The target is an HPt domain-containing protein from Burkholderiales: MTASQPAALLDPEAIRRLRELDPSGGNKLLERVVAAFSNSLDRLLPDLARAREGATPDLAVVRHVSHTLKSSSASLGAMALSARCADIETMVRDGRVDGLSEQLDAMLQDIQQVRAALAALL

The starting design is a 68-residue minibinder: GRRRVRIVIRVDGDRAVIRLITPDGVETFRLRLRKKLPPFGIVFEFEADDPDEYILRFLPYVLRFLYQ

Backbone model:
């Protein structure tokens, strides 16, 4: 019997592979992964906030942020965040803005949870 | 400023060596794979602001391929 598994915020296999690459922790690889993701967010999230300040959002910035986070989150095993970023990117590519603000709010909540999960690995 | 990063991957049998080459030096990662592969090599080059950006762009994909 196989029950539906709640989605892990981070795919444990992705994390295991990183730990196996640096088993002693001597290269600080996991810490560097968390820092790299945090640095990426520090660059992207202010741009996103500015893009959302107008009467209509700056869709080029929204597309850039969602495209970048789709890739970054997938690389770290944050697959739910990646899927949401992909959905947002598709909405924007199609010129659709209905529901975009709600999707961006959900993305920001997902990001908070992923940041916490990455920090907990340290 | 953006810095050049080169990632050199060599695979032979159940062993892989990944070298990250930046202006600051070379880091080497050694892996034991779960299966044997024929010998091959791959080189990636890109520019990055953060020297650890390779973690986000390439290393997880390489590991996923190699570890299966």
């Amino acid at each position: 019997m196989t029950a539906s598994q709640p989605a892990a915020l981070l795919d444990p296999e992705a994390i295991r592979r990183l730990r196996e690459l640096d088993p002693s922790g001597g290269n600080k690889l996991l810490e560097r992964v968390v820092a790299a993701f945090s640095n990426s967010l520090d660059r992207l999230l202010p741009d996103l906030a500015r893009a959302r300040e107008g009467a209509t959002p700056d869709l080029a910035v929204v597309r850039h942020v969602s495209h970048t986070l789709k890739s970054s989150s997938a690389s770290l095993g944050a697959m739910a965040l990646s899927a949401r970023c992909a959905d947002i990117e598709t909405m924007v590519r199609d010129g659709r803005v209905d529901g975009l603000s709600e999707q961006l709010d959900a993305m920001l909540q997902d990001i908070q949870q992923v940041r916490a999960a990455l920090a907990a690995l340290l | 400023g953006r810095r050049r990063v080169r990632i050199v991957i060599r695979v032979d049998g159940d062993r892989a060596v990944i070298r990250l080459i930046t202006p600051d030096g070379v880091e080497t990662f050694r892996l034991r794979l779960r299966k044997k592969l024929p010998p091959f090599g791959i080189v990636f080059e890109f520019e990055a602001d953060d020297p650890d950006e390779y973690i986000l762009r390439f290393l997880p994909y390489v590991l996923r391929f190699l570890y299966q």

The site is mostly helical. The target's Leu18, Leu21, Leu29, Val33, Ala36 and Phe37 form a hydrophobic patch, with charged residues such as Glu13, Arg17, Glu20 and Arg32 around it. The binder meets this with a helix, its third strand and a loop. All structures and binding effects here are computed, and none has been measured.

## Step 1: Tyr67

Phenylalanine in place of Tyr67, on the binder's helix, ranks worse than the start. The tyrosine lies against the target's Arg17 and hydrogen-bonds to Glu20, whereas the variant cannot be placed reliably. Only the hydroxyl is removed, so that bond probably matters.

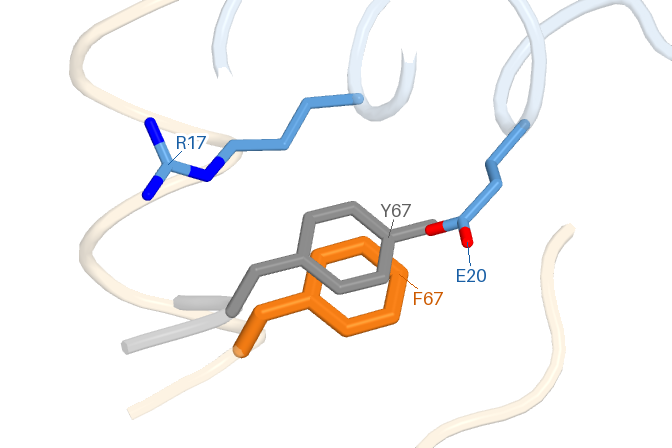
Phenylalanine in place of Tyr67 near the target's Arg17 and Glu20, with the old side chain gray, the new one orange and target residues blue. Dashes in these pictures mark polar contacts in a single prediction; the description keeps to bonds found in a majority of the models.

## Step 2: Leu56

With phenylalanine in place of Leu56, predicted affinity decreases. The leucine reaches from the helix to the target's Ala36 and Phe37, and no trustworthy complex emerges after the edit. A rigid ring may be too bulky here.

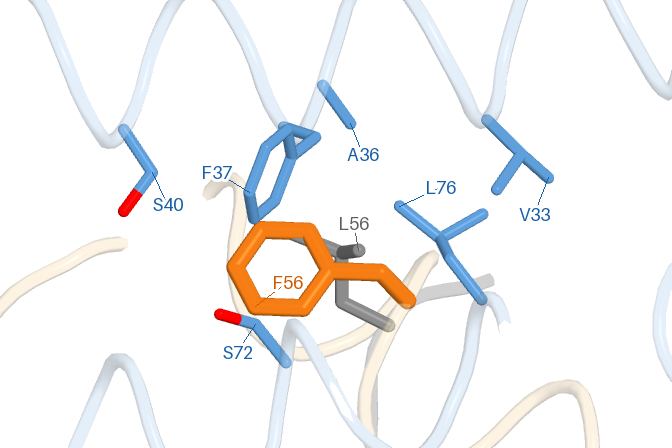
Phenylalanine in place of Leu56, with target residues including Ala36 and Phe37.

## Step 3: Leu31

Glutamine in place of Leu31, on the third strand, ranks about the same and is not kept. Both side chains rest on the target's Leu21, though the binder's Ile55 loses contact with the target's Arg32. Apparently position 31 need not be hydrophobic.

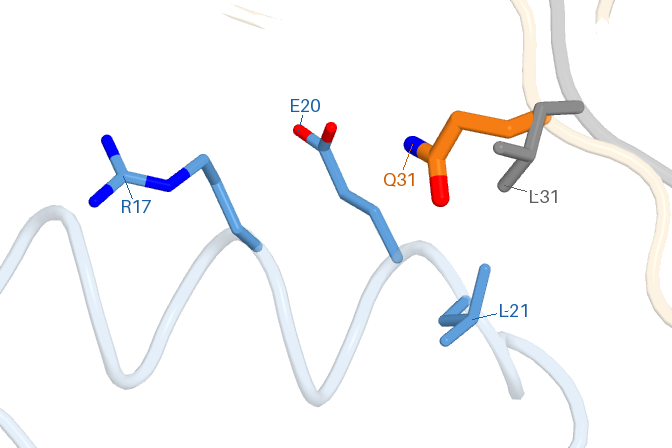
Glutamine in place of Leu31, beside the target's Arg17, Glu20 and Leu21.

## Step 4: Arg64

Lysine in place of Arg64 leaves the prediction essentially unchanged. The arginine, on the helix, has no lasting target partner; lysine keeps the charge and leans on the target's Arg17. That contact brings no evident benefit, and arginine stays.

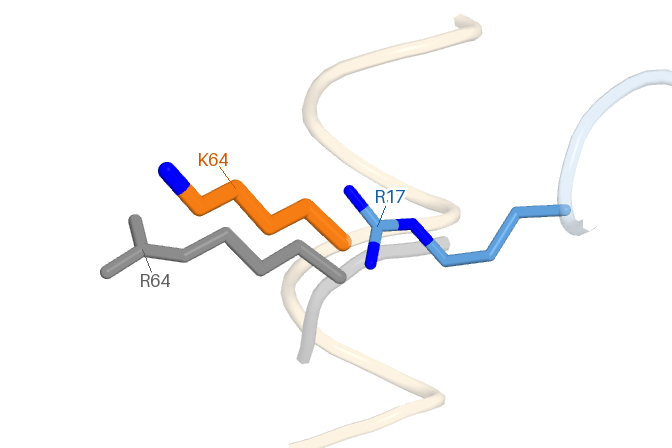
Lysine in place of Arg64, with the target's Arg17.

## Step 5: Tyr61

Histidine in place of Tyr61 comes out behind in the prediction. This helix tyrosine makes no consistent contact with the target, yet the variant's placement becomes uncertain. The contacts don't explain it; perhaps the tyrosine supports the binder's own fold.

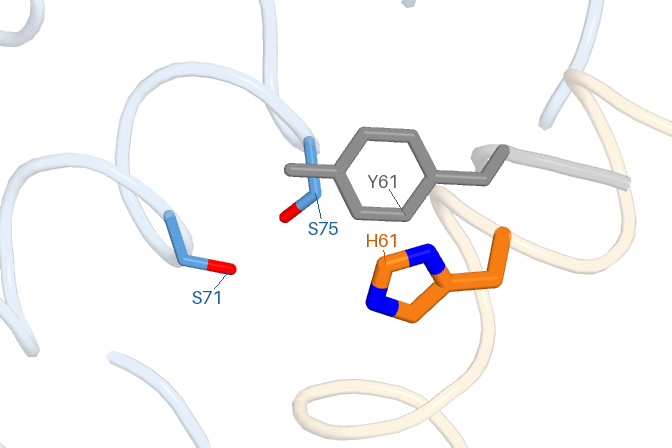
Histidine in place of Tyr61, with the target's Ser71 and Ser75.

## Step 6: Ile55

Valine in place of Ile55 ranks about level with the start, which remains the running best. The smaller helix residue still meets the target's Arg32 but trades Val33 for Ala36. Contacts appear elsewhere, including a salt bridge from the binder's Asp50 to the target's Arg43, without improving the ranking.

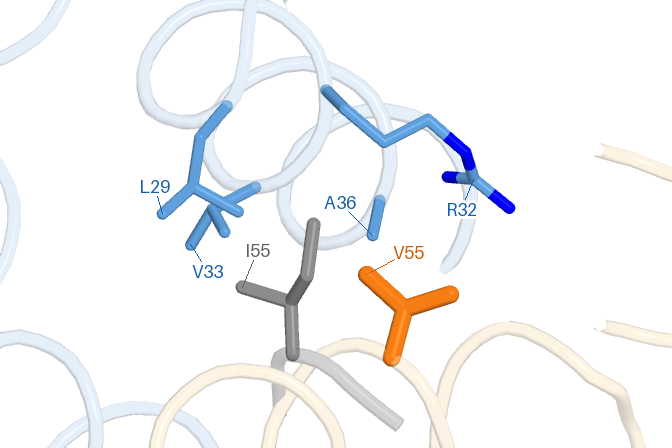
Valine in place of Ile55, among the target's Leu29, Arg32, Val33 and Ala36.

## Step 7: Leu31

Serine in place of Leu31 ranks better and becomes the running best. Leucine sat against the target's Leu21, which serine only grazes, and the binder's Asp52 gains a salt bridge to the target's Arg43. Since glutamine made no difference, small size seems more relevant than polarity, perhaps letting the binder settle differently.

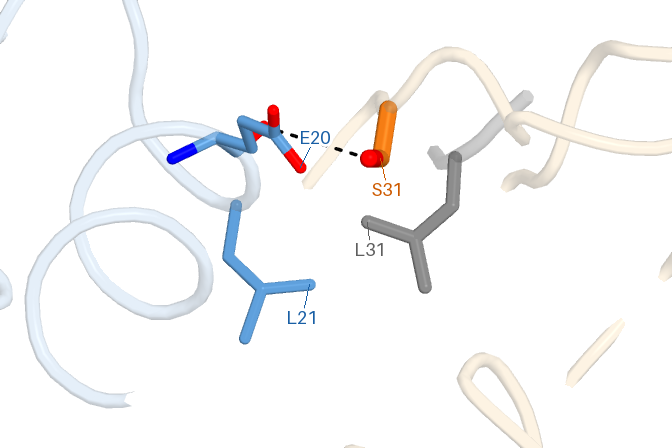
Serine in place of Leu31, near the target's Glu20 and Leu21.

## Step 8: Pro60

Alanine in place of Pro60 comes out far ahead in the prediction and is carried forward. Proline brushes the target's Ser75, and alanine brushes Ser71 as well, hardly enough to explain the gain. The likelier cause is the backbone: proline lacks the amide hydrogen a helix uses for bonding, so replacing it may regularize the binding helix.

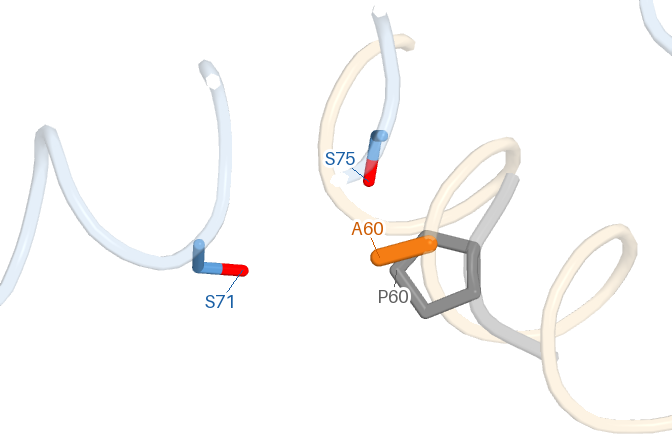
Alanine in place of Pro60, with the target's Ser71 and Ser75.

## Step 9: Ala60

With lysine in place of Ala60, predicted affinity increases, giving a new running best. Contact with the target's Ser71 and Ser75 stays faint, while the binder's loop residue Arg34 now lies against the target's Arg16. Lysine also suits a helix, but its own contacts don't explain its advantage over alanine.

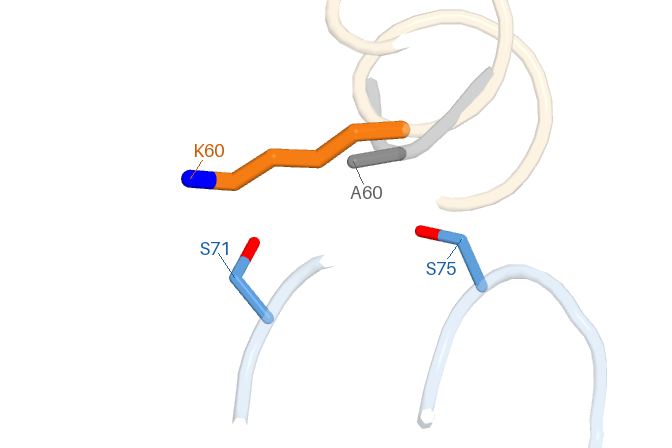
Lysine in place of Ala60, with the target's Ser71 and Ser75.

## Step 10: Thr28

Isoleucine in place of Thr28, on the third strand, ranks worse. Threonine skims the target's Asn27, whereas isoleucine makes a backbone hydrogen bond to Arg32. Nearby binder residues gain contacts with the target's Asn27 and Leu21, but the binder's Glu27 loses its salt bridge to Arg32, and its Arg34 leaves the target's Arg16. The lost bridge may outweigh the additions.

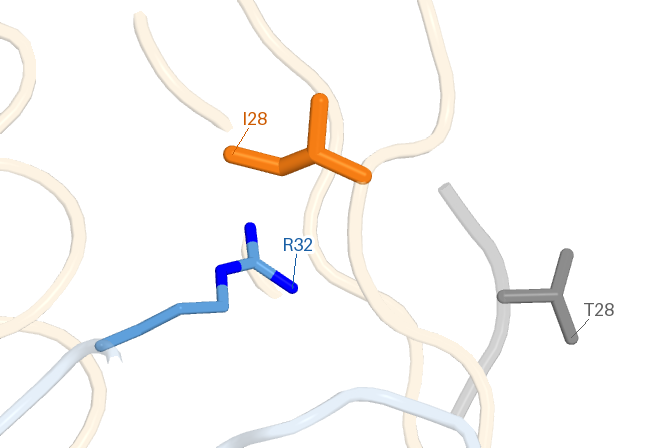
Isoleucine in place of Thr28 near the target's Arg32, with the old binder laid onto the new pose.

## Step 11: Arg30

Lysine in place of Arg30 falls behind in the prediction. From the strand, arginine lightly touches the target's Glu20, Leu21 and Pro23; lysine reaches only the first two. The binder's Arg34 also stops resting on the target's Arg16. These small shifts offer no clear explanation.

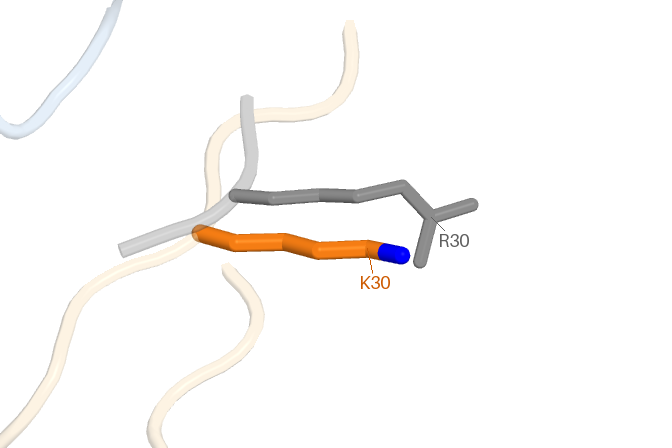
Lysine in place of Arg30, with no target residue close enough to draw.

## Step 12: Glu27

Tyrosine in place of Glu27 ranks far worse. The strand's glutamate forms a salt bridge with the target's Arg32. Tyrosine lies against that arginine and hydrogen-bonds to it, but carries no charge. Packing between the binder's Arg34 and the target's Arg16 also goes, though the missing charge pair is the likelier cause, echoing step 10.

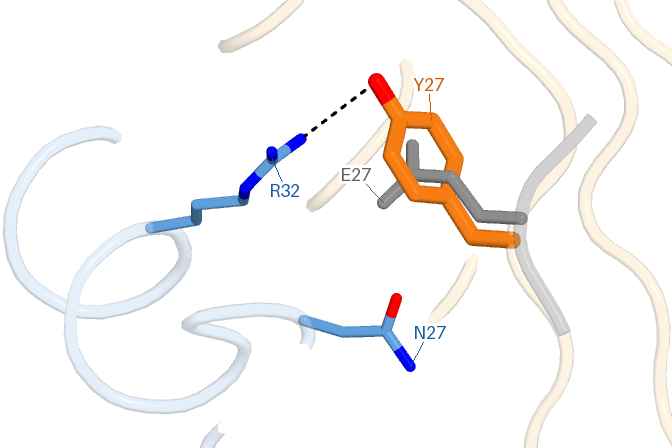
Tyrosine in place of Glu27, beside the target's Asn27 and Arg32.

## Step 13: Asp52

With valine in place of Asp52, predicted affinity decreases sharply. In the running best, this helix aspartate sits against the target's Ala36 and Asn39 and hydrogen-bonds to the latter. The variant has no dependable docked arrangement. Valine's side chain cannot make that bond and is a poor helix former, and either could contribute.

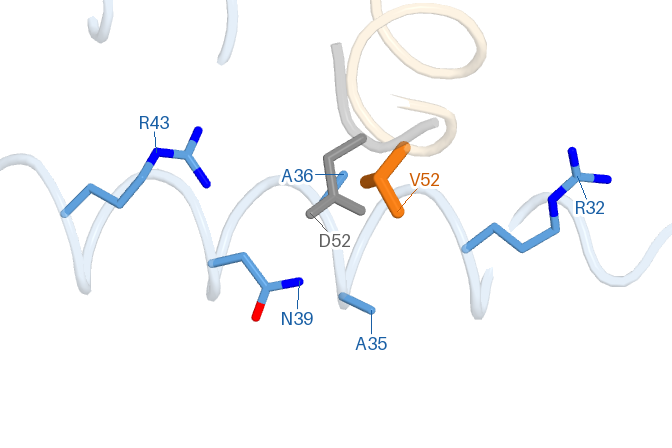
Valine in place of Asp52, laid onto the earlier design's pose, with target residues including Ala36, Asn39 and Arg43.

## Step 14: Leu59

Alanine in place of Leu59 makes little difference to the ranking, so leucine stays. This helix position keeps the target's Val33 and Ser75 but loses Leu18. Meanwhile the binder's Arg34 shifts its packing from the target's Arg16 to the similarly charged Arg17 and forms a salt bridge with Glu20, which may compensate.

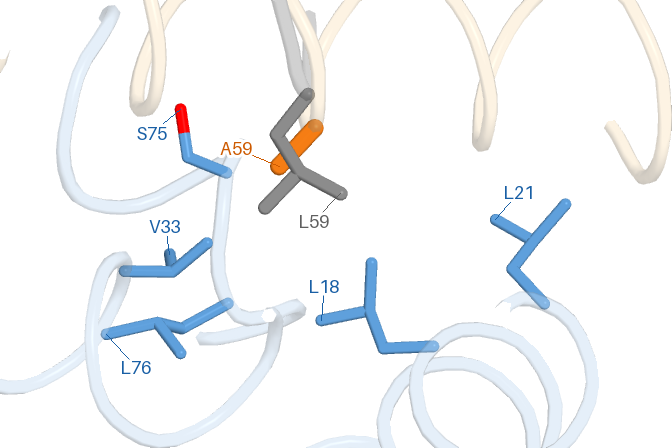
Alanine in place of Leu59, with target residues including Leu18, Val33 and Ser75.

## Step 15: Phe29

Tyrosine in place of Phe29 comes out about even in the prediction and is not kept. From the strand, either ring contacts the target's Leu21, Asn27 and Leu29, and tyrosine adds Asp22. The binder's Arg34 again loses its packing against the target's Arg16, suggesting that contact counts for little.

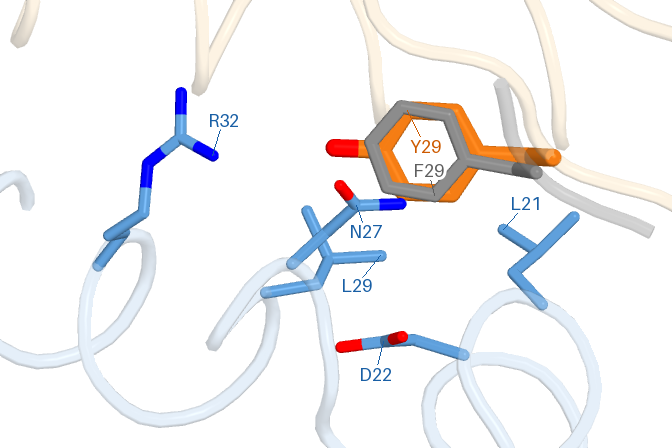
Tyrosine in place of Phe29, with target residues including Leu21, Asp22, Asn27 and Leu29.

## Step 16: Phe58

Leucine in place of Phe58 comes out far behind in the prediction. The ring extends from the helix onto the target's Leu29, which leucine scarcely reaches. Hydrophobicity alone seems insufficient here without the ring's size and shape.

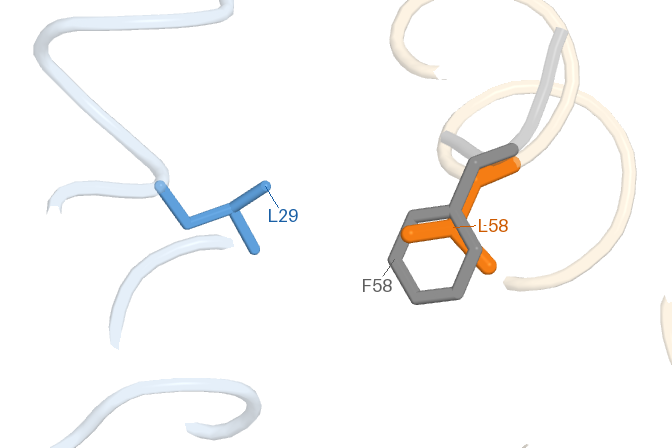
Leucine in place of Phe58, with the target's Leu29.

## The resulting design

The overall best, from step 9, carries serine in place of Leu31 and lysine in place of Pro60, and ranks far better than the start, with a confidently predicted interface.

Its sequence is: GRRRVRIVIRVDGDRAVIRLITPDGVETFRSRLRKKLPPFGIVFEFEADDPDEYILRFLKYVLRFLYQ

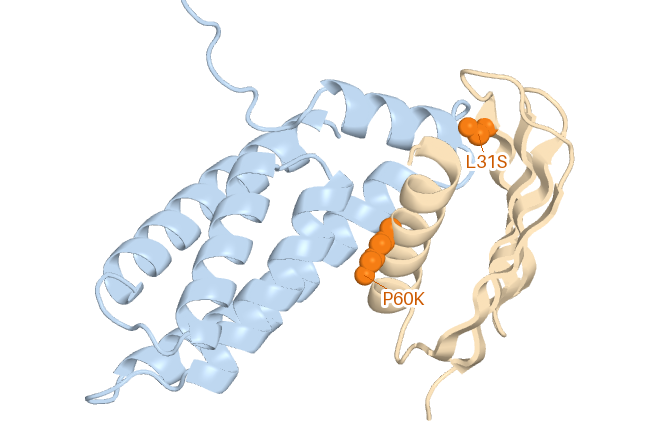
The final complex, with the target pale blue, the binder pale orange and side chains that differ from the start as orange spheres.

## What this target wants

The predictions favor a helix that lays hydrophobic side chains across the target's patch. The binder's Ile55, Leu56, Phe58, Leu59 and Val62 do this, helped by Phe29 on the strand, while Leu63 meets the target's Arg17. Shape matters unevenly: position 58 prefers phenylalanine to leucine and position 56 the reverse, while valine at 55, alanine at 59 and tyrosine at 29 are each tolerated.

Around the patch, they favor specific polar partners: glutamate at 27 for the target's Arg32, aspartate at 52 for its Asn39, and tyrosine at 67 for its Glu20. The binder's Arg34 also pairs with the target's Glu13, though no edit tests it. Small serine does best of the residues tried at 31, and position 60 favors a helix former, with lysine ahead of alanine.

The predictions argue against proline at 60, against removing those polar partners, and against the replacements tried at Thr28, Arg30 and Tyr61, even though these binder residues have little contact with the target.